A single tyrosine stands out among the many lysines on one face of our target, the hydroxymethylpyrimidine/phosphomethylpyrimidine kinase (thiD) of Aquifex aeolicus. The binder is a nanobody of 118 residues. Every structure and outcome here is a computer prediction, and nothing has been measured.

Here is the target: MIALSIAGFDNSGGAGTLADIRTFKHFGIYGVAVITALAVQNTQKVYEVFPIPPDVVKEELKAIFEDFPIKGVKIGMLANKEIAEVVYETLKSKKTNFIVLDPVFRSKSGRELLSEEGVEFLKSEFIKIVDLITPNVPEAEILCGEEIKSLEDVKNCAQKIYSLGAKSVLIKGGHLKGNYAIDILYDGKSFYEFKAPKIAGKTPRGTGCVYSSAILANYLRHKDLIKAIKTAKDFITEAIKNSKKLGKGYEIMDF

And here is the starting nanobody: EVQLVESGGRLVRTGGSLRLSCAASGSTFSYYAMGWFRQAPGKEREVVAAISRSGGSTWHADFVKGRFTISRDNAKNTVYLQMNSLKPEDTAVYYCAADYEGYEFDYWGQGTQVTVSS

Structure prediction before any mutation:
Amino acid sequence: MIALSIAGFDNSGGAGTLADIRTFKHFGIYGVAVITALAVQNTQKVYEVFPIPPDVVKEELKAIFEDFPIKGVKIGMLANKEIAEVVYETLKSKKTNFIVLDPVFRSKSGRELLSEEGVEFLKSEFIKIVDLITPNVPEAEILCGEEIKSLEDVKNCAQKIYSLGAKSVLIKGGHLKGNYAIDILYDGKSFYEFKAPKIAGKTPRGTGCVYSSAILANYLRHKDLIKAIKTAKDFITEAIKNSKKLGKGYEIMDF
Amino acid sequence: EVQLVESGGRLVRTGGSLRLSCAASGSTFSYYAMGWFRQAPGKEREVVAAISRSGGSTWHADFVKGRFTISRDNAKNTVYLQMNSLKPEDTAVYYCAADYEGYEFDYWGQGTQVTVSS
């Protein structure tokens, strides 16, 4: 079973392709990668992000797909429209079992990680080949064009994102309910809740990357999306709890 | 990156009132849902109240319901906790925290001590 990570390279190992591959390996999935951008960063700061030339991304994709039987794809940071187009054109012509998009638009500090033109292309075209899109609340607001203030708003936004063409929509952490992190899945017919305790006192990097990659890995293992999300949610909760301060900044999930 | 600084904690008498403030530095404050937590000596940290990014939705723990009110002013990058009808069991260090991704609190303040005397 082989999965492909299409994401940026976080040289600290906390997020991006390194985190994706580590997550695939944890669940017994052989991971391969296509790098979309090189990030110069550590656990304290992102110094700079260098997009990979789109023609190089295209050649990376070509090399991987001509050699490996890719069963699933996890997509993270795309950097710009030109890279998003190359990825889209490649994937729409390939047969894979499952495509997960983690729509990374901005970093926690507000740094733009996909251009405005790239966001528009994602909403109008790219989303249509996606089996599961996993936005957090700010990303979901960008996708659906509406502010989320309540659980009802989360559900309405999920339906709007679904109408753009994704086969299923998981909005991460969209509702405040005490000590619980609550994610809402819309599969086109029903809504499902996934909850786990929020972990106080831990701030690891790469939580979104690990979660989306764990969902893909468990979907490939079980062929059941609800079970895959539940397993991945429990895994990320435990990984956050056990994260370690390996550098001078944020914790890293060491699994 | 956001930095959080709590203020306003002090000694008050039972039945008294106190307003805590948490000032955020950074242009991204409006991206975060905010919460107030407390930790009494020898106890686990517990959530007291939470407020959405816009301030349109709030949540309060049952043990403070009707007594404490969370609010925010995004123009001033500040979140507040109005604490009324204080009891000795409210004695704790109070922390504010910011939640960007919706499944963990990413940033925490250093805390402010509230002591309620009988």

We number residues sequentially along each chain, without an antibody scheme. Each mutant is made from the best design so far, which we call the parent. At the outset, the nanobody cannot be placed on the target with any confidence.

We begin in CDR3. Once E104N and D106H are made, the predicted interaction with the target is as poor as the parent's. Removing these acidic side chains produces no reliable complex, so we have no contacts to interpret, and we keep the starting design.

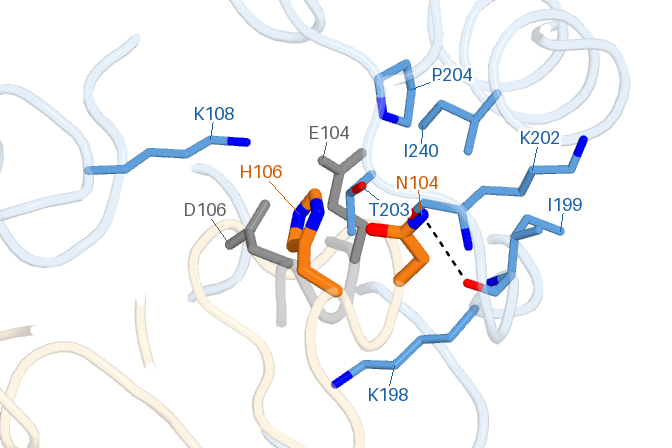
E104N and D106H, with old side chains in gray, new ones in orange, and target residues including K108, K198 and P204 in blue. Dashes in these pictures mark polar contacts in a single prediction; the discussion ignores those that don't recur across predictions.

Next to the parent, the mutant carrying S52K in CDR2 and Y103V in CDR3 is predicted to bind equally poorly. With a positive charge added to one loop and a ring removed from the other, the nanobody still finds no definite position.

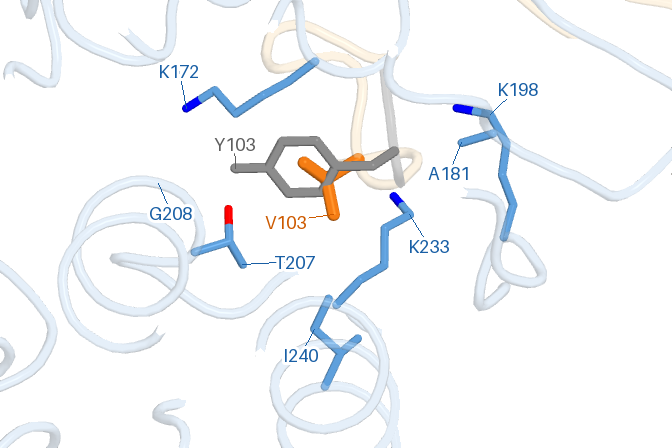
Y103V, with target residues including K172, T207 and I240.

When Y31I in CDR1 and F105W in CDR3 are modeled, the complex is about as poor as before. An aliphatic side chain replaces one ring and another ring grows, yet the placement remains uncertain. This mutant does become the parent, though without a clear gain.

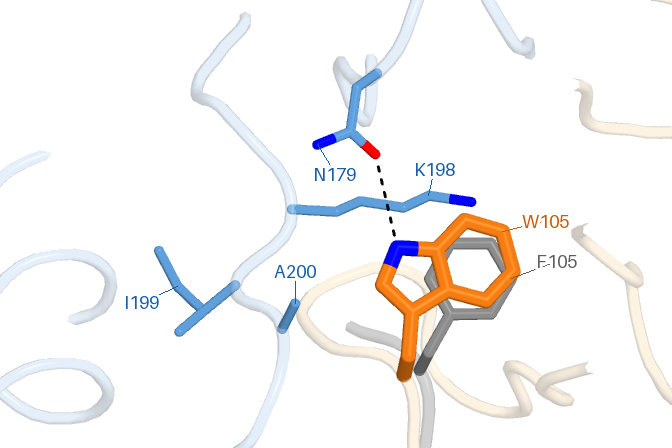
F105W, with target residues N179, K198, I199 and A200.

With S57D in CDR2 and Y103W and W105F in CDR3, the binder appears to match the parent's poor predicted binding. Adding an acid and exchanging the aromatic rings leaves us without a trustworthy interface, and the parent stays.

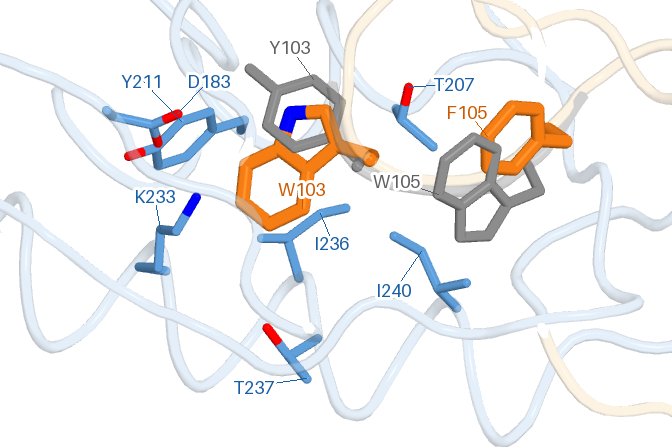
Y103W and W105F, with target residues including Y211, I236 and I240.

Once Y32L is made in CDR1, along with Y100N and E101S in CDR3, the computed interaction remains just as poor. All three side chains get smaller, but no convincing arrangement emerges, and we set the mutant aside.

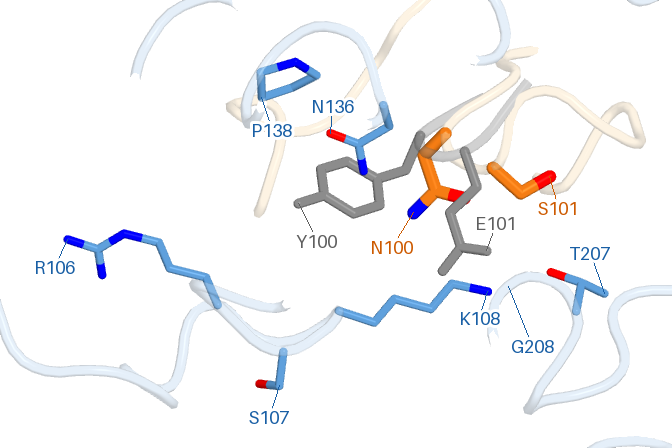
Y100N and E101S, with target residues including K108, N136 and P138.

Next to the parent, the mutant combining I31D, S52Y, E101S and W105F is predicted to bind far better. Now we have an interface to examine. In CDR2, the new Y52 lies against target loop residues I148, K149, S150 and L176, and hydrogen bonds to the target backbone at G174 and L176. Tyrosine suits such a spot, offering both a broad ring and a polar tip.

The binder's restored F105 rests on target K198, while its D31 only grazes target P138 and its S101 grazes target N136, K172 and T207. Y52 looks like the main contributor, but that is an inference, since the substitutions arrive together. We carry all four forward.

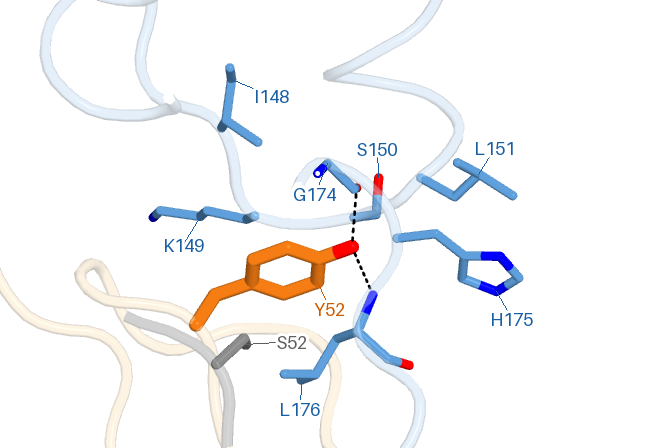
S52Y, with target residues including I148, K149, G174 and L176.

When S27F, A50Y and E104L are modeled, the complex is severely destabilized and no longer has a reliable geometry. In the parent, S27 in CDR1 makes no lasting contact, A50 in CDR2 sits against target L176, and E104 in CDR3 touches target P204 and forms a salt bridge with target K108. A tyrosine may be too bulky for the space beside L176, though we cannot separate the three effects. The parent stays.

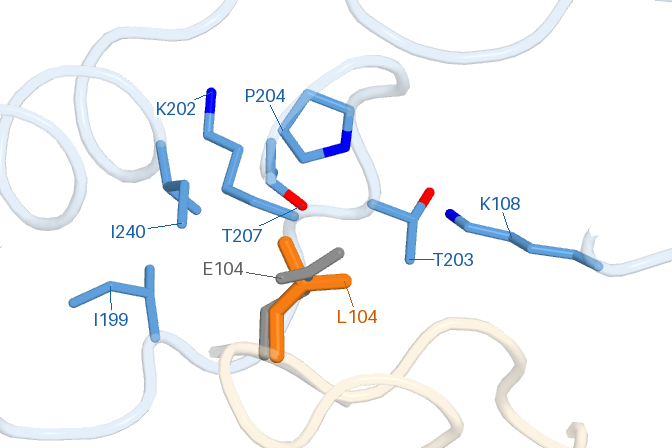
E104L, with target residues including K108, T203, P204 and I240.

With T28R, A50L, Y100W, S101E and E104L in place, the binder is predicted to outbind the parent slightly. Its L50 reaches target K177 as well as L176. Its L104 gives up the salt bridge to target K108 and settles against T203 and I240, while its restored E101 pairs with target K172.

Binder W100 keeps the tyrosine's contacts with target K108 and P138, and its backbone hydrogen bonds to target N136. In CDR1, R28 brings a positive charge near the target's own R106, where threonine had no lasting contact. Elsewhere, binder A33 meets target L176, and Y52 trades its bond to the target backbone at L176 for one at L151. Gains and costs may nearly cancel, but this is our new parent.

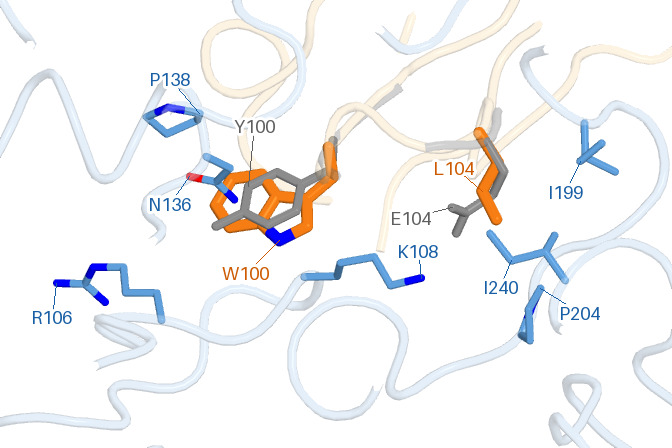
E104L and Y100W, with target residues including K108, P138, P204 and I240.

Once Y52Q and F105K are made, the predicted interaction is badly undermined, and the nanobody loses its defined position. Glutamine can hydrogen bond, but it lacks the ring that lay against target I148 through S150 and L176. Lysine at binder position 105 puts a positive charge where phenylalanine rested on target K198. Either change could be costly, and we keep neither.

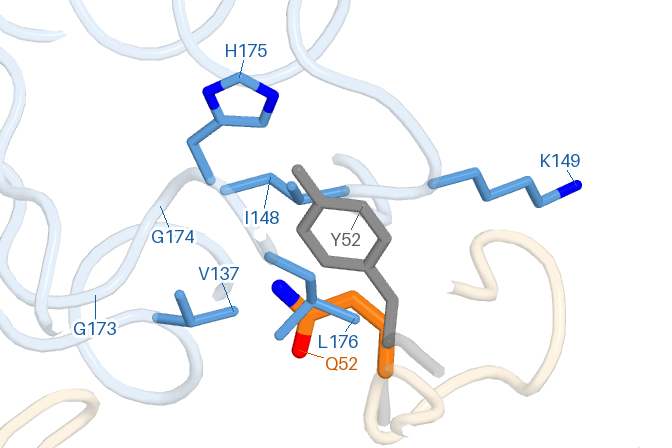
Y52Q, with target residues including I148, K149, G174 and L176.

Next to the parent, the mutant with W100Y and L104F is predicted to bind better. Binder F104 retains the leucine's contacts with target T203 and I240 and adds P204 and T207, so the ring plausibly covers this fairly nonpolar patch more fully. Back at tyrosine, binder position 100 keeps target P138 but lets go of K108 and N136. The backbone of binder Y103 also gains a hydrogen bond to that of target I199. The contacts point toward F104 without isolating it, and both substitutions go forward.

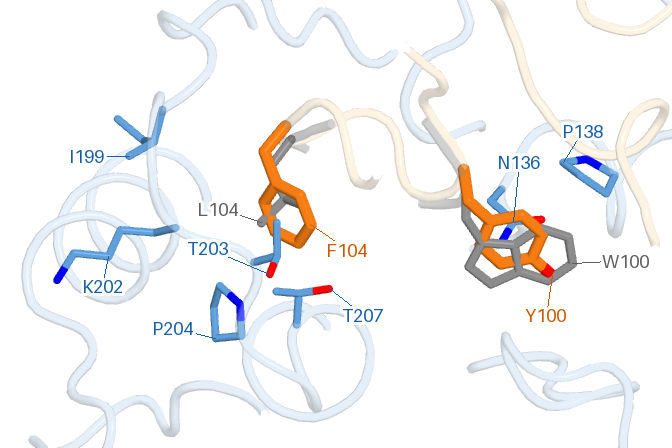
L104F and W100Y, with target residues including P138, T203, P204 and T207.

When E101Q is modeled alone, the stability of the complex is essentially unaffected. In this parent, E101 only brushes target N136, K172 and T207, its earlier salt bridge gone. Glutamine hydrogen bonds to target T207, while the backbone bond between binder Y103 and target I199 disappears. The charge seems dispensable here, but with nothing gained we keep glutamate.

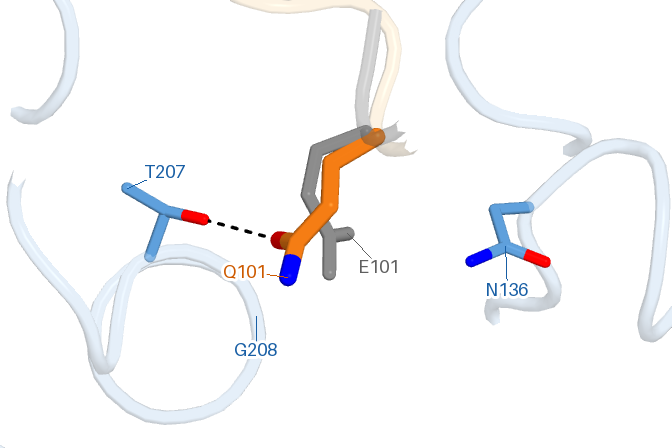
E101Q, with target residues N136, T207 and G208.

With A33R and S57D in place, the binder is predicted to underperform the parent by a wide margin. In CDR1, R33 still touches target L176, as alanine did, and adds packing and a hydrogen bond at the backbone of target G173. Binder L50, however, loses target K177. Binder D57 keeps serine's backbone pairing with target K149 and its contact with S150, but drops a further hydrogen bond to the K149 backbone. Perhaps arginine crowds the target loop despite its new bond. The parent stays.

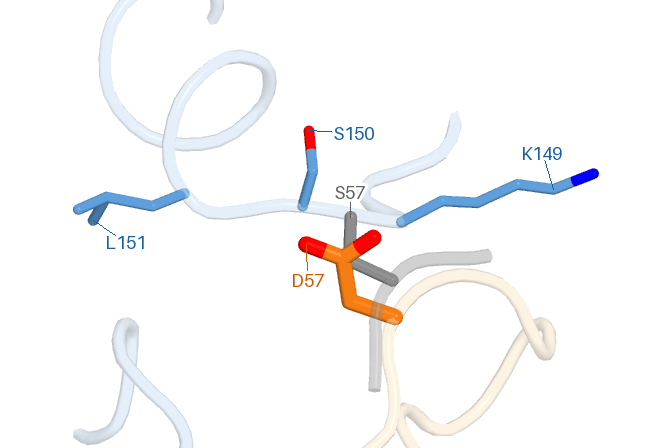
S57D, with target residues K149, S150 and L151.

Once S57D is made together with D99E, the predicted interaction is preserved at about the parent's level. In CDR3, either acid at position 99 forms a salt bridge with target K198. Binder D57 behaves as it did a moment ago, which suggests that A33R was the main cause of that large loss. We keep the parent.

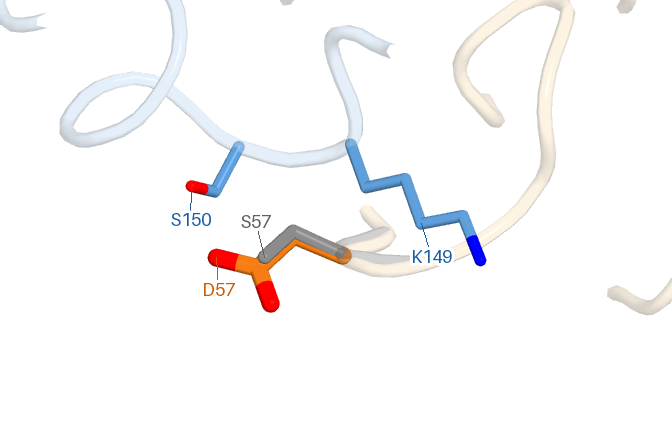
S57D, with target residues K149 and S150.

Next to the parent, the mutant pairing S57D with H60Y is predicted to bind worse. Binder D57 shows the same contacts again, and framework position 60 has no steady contact as either residue. Farther off, binder D31 gains a salt bridge with target R106, while binder V47 and Y100 lose target N179 and P138, respectively. The local contacts do not explain the decline, so the effect may be indirect. Neither substitution is kept.

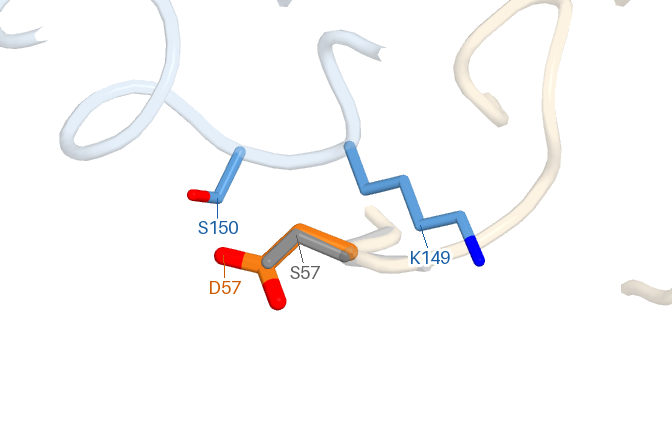
S57D, shown beside K149 and S150 of the target.

When W59Y is modeled in CDR2, the complex is about as stable as before. Either ring lies against target K177 and G178. Binder E1 picks up target S109, while binder V47, L50 and S57 each give up a contact. A smaller aromatic seems adequate here but offers no advantage, so tryptophan stays.

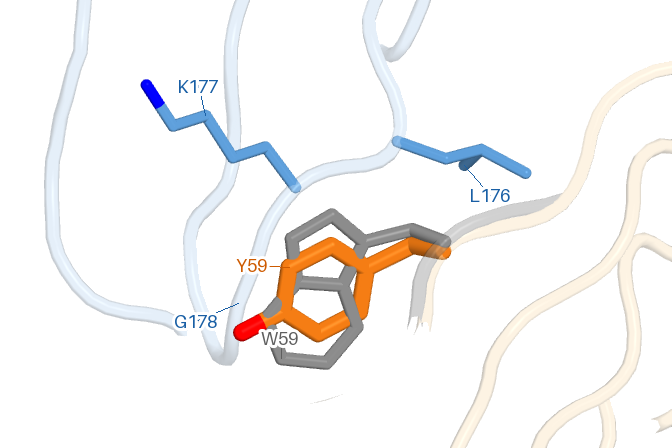
W59Y, with target residues L176, K177 and G178.

With S27F, S57E and Y103F in place, the binder is expected to outbind the parent. Here we meet the target's lone tyrosine at this site, Y211. Binder F103 keeps the old contacts with it and with target T207 and I240, adds K172 and I236, and loses the backbone bond to I199. Shedding the hydroxyl may suit these largely hydrophobic helix surfaces.

Binder E57 keeps the backbone pairing with target K149 and the contact with S150, and its longer side chain bonds to the backbone of target L151 instead of K149. Binder F27 only skims target K108 and S109. Meanwhile, binder Y32 and Y100 gain hydrogen bonds to the target backbone at K108 and R106, respectively, and binder R28 leaves target G110. We cannot divide the credit, and all three substitutions go forward.

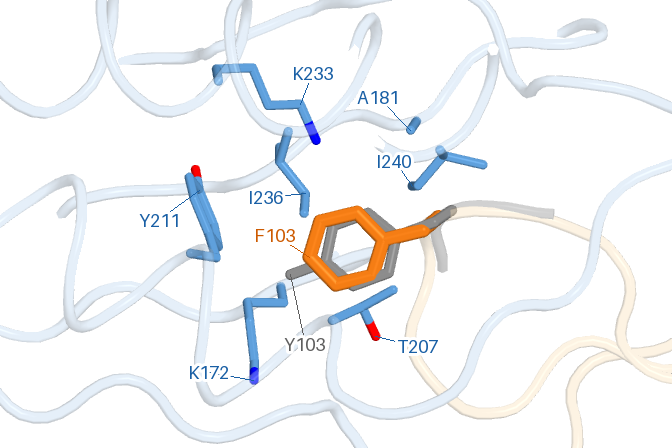
Y103F, with target residues including K172, Y211, I236 and I240.

Once F27S, E57D and F103W are made, the predicted interaction is undermined. Binder S27 falls out of contact, and the shorter D57 no longer reaches target L151. Binder W103 keeps the helix contacts and regains the backbone bond to target I199, but loses K172. Although the binder's R28 and G102 pick up contacts, its Y32 and Y100 lose their recent hydrogen bonds. The losses presumably outweigh the gains, and the parent stays.

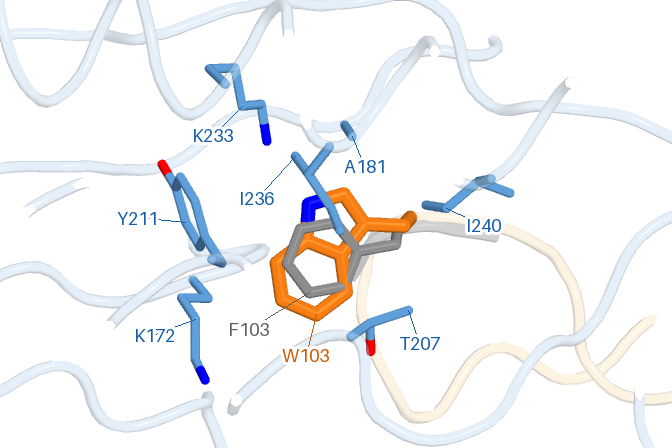
F103W, with target residues including K172, Y211, I236 and I240.

Next to the parent, the mutant with R28T, E101Q and Y107H is predicted to bind slightly worse. Binder T28 removes the like charge near target R106, and Q101 turns a glancing contact into a hydrogen bond with target N136. Both sound helpful. But H107 in CDR3 loses a light touch on target K108, and binder Y100 loses its bond to the backbone of target R106. The contacts single out no cause, and we keep the parent.

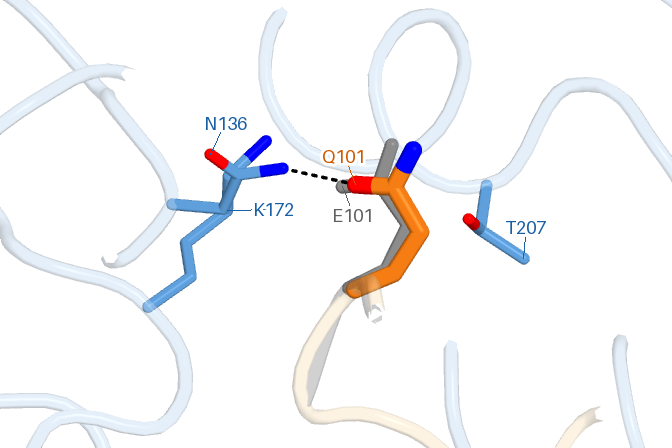
E101Q, with target residues N136, K172 and T207.

The best design overall is therefore the mutant that introduced S27F, S57E and Y103F. It is predicted to bind far better than the starting nanobody, from which it differs by S27F, T28R, Y31D, A50L, S52Y, S57E, Y103F and E104F.

Here is its sequence: EVQLVESGGRLVRTGGSLRLSCAASGFRFSDYAMGWFRQAPGKEREVVALIYRSGGETWHADFVKGRFTISRDNAKNTVYLQMNSLKPEDTAVYYCAADYEGFFFDYWGQGTQVTVSS

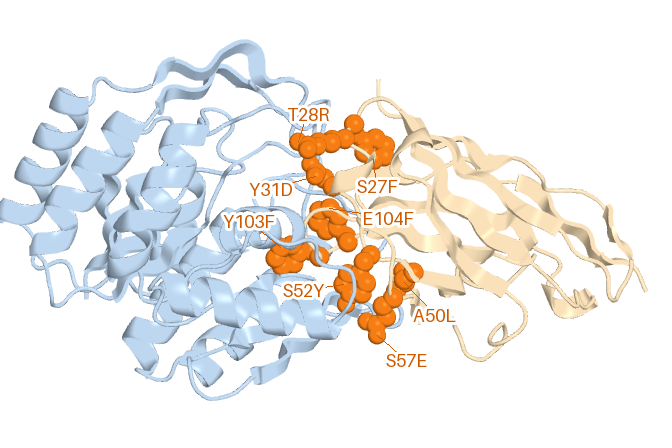
The whole final complex, with the target in pale blue, the binder in pale orange, and side chains that differ from the start as orange spheres.

So what does this target want from a binder? In CDR2, the predictions favor tyrosine at 52, packing between the target loops that carry K149 and L176 and bonding to the target backbone. Around it they favor leucine at 50, glutamate at 57 to reach target L151, an aromatic at 59, and a small residue at 33 in CDR1. In CDR3, they favor phenylalanines at 103 and 104, covering target Y211, I236, I240 and P204, supported by tyrosine at 100 and phenylalanine at 105. Matched charges complete the modeled interface: binder R53 with target E141, an acid at binder 99 with target K198, and binder D106 with target K108. Position 101 accepts glutamate or glutamine.

The predictions disfavor very bulky residues beside target L176, such as arginine at binder 33 or tyrosine at 50, along with losing the ring at 52 or placing lysine at 105. Those warnings come from combined substitutions, so each remains an inference. Overall, they favor well-fitted aromatic rings in both CDR2 and CDR3, with complementary charges around them.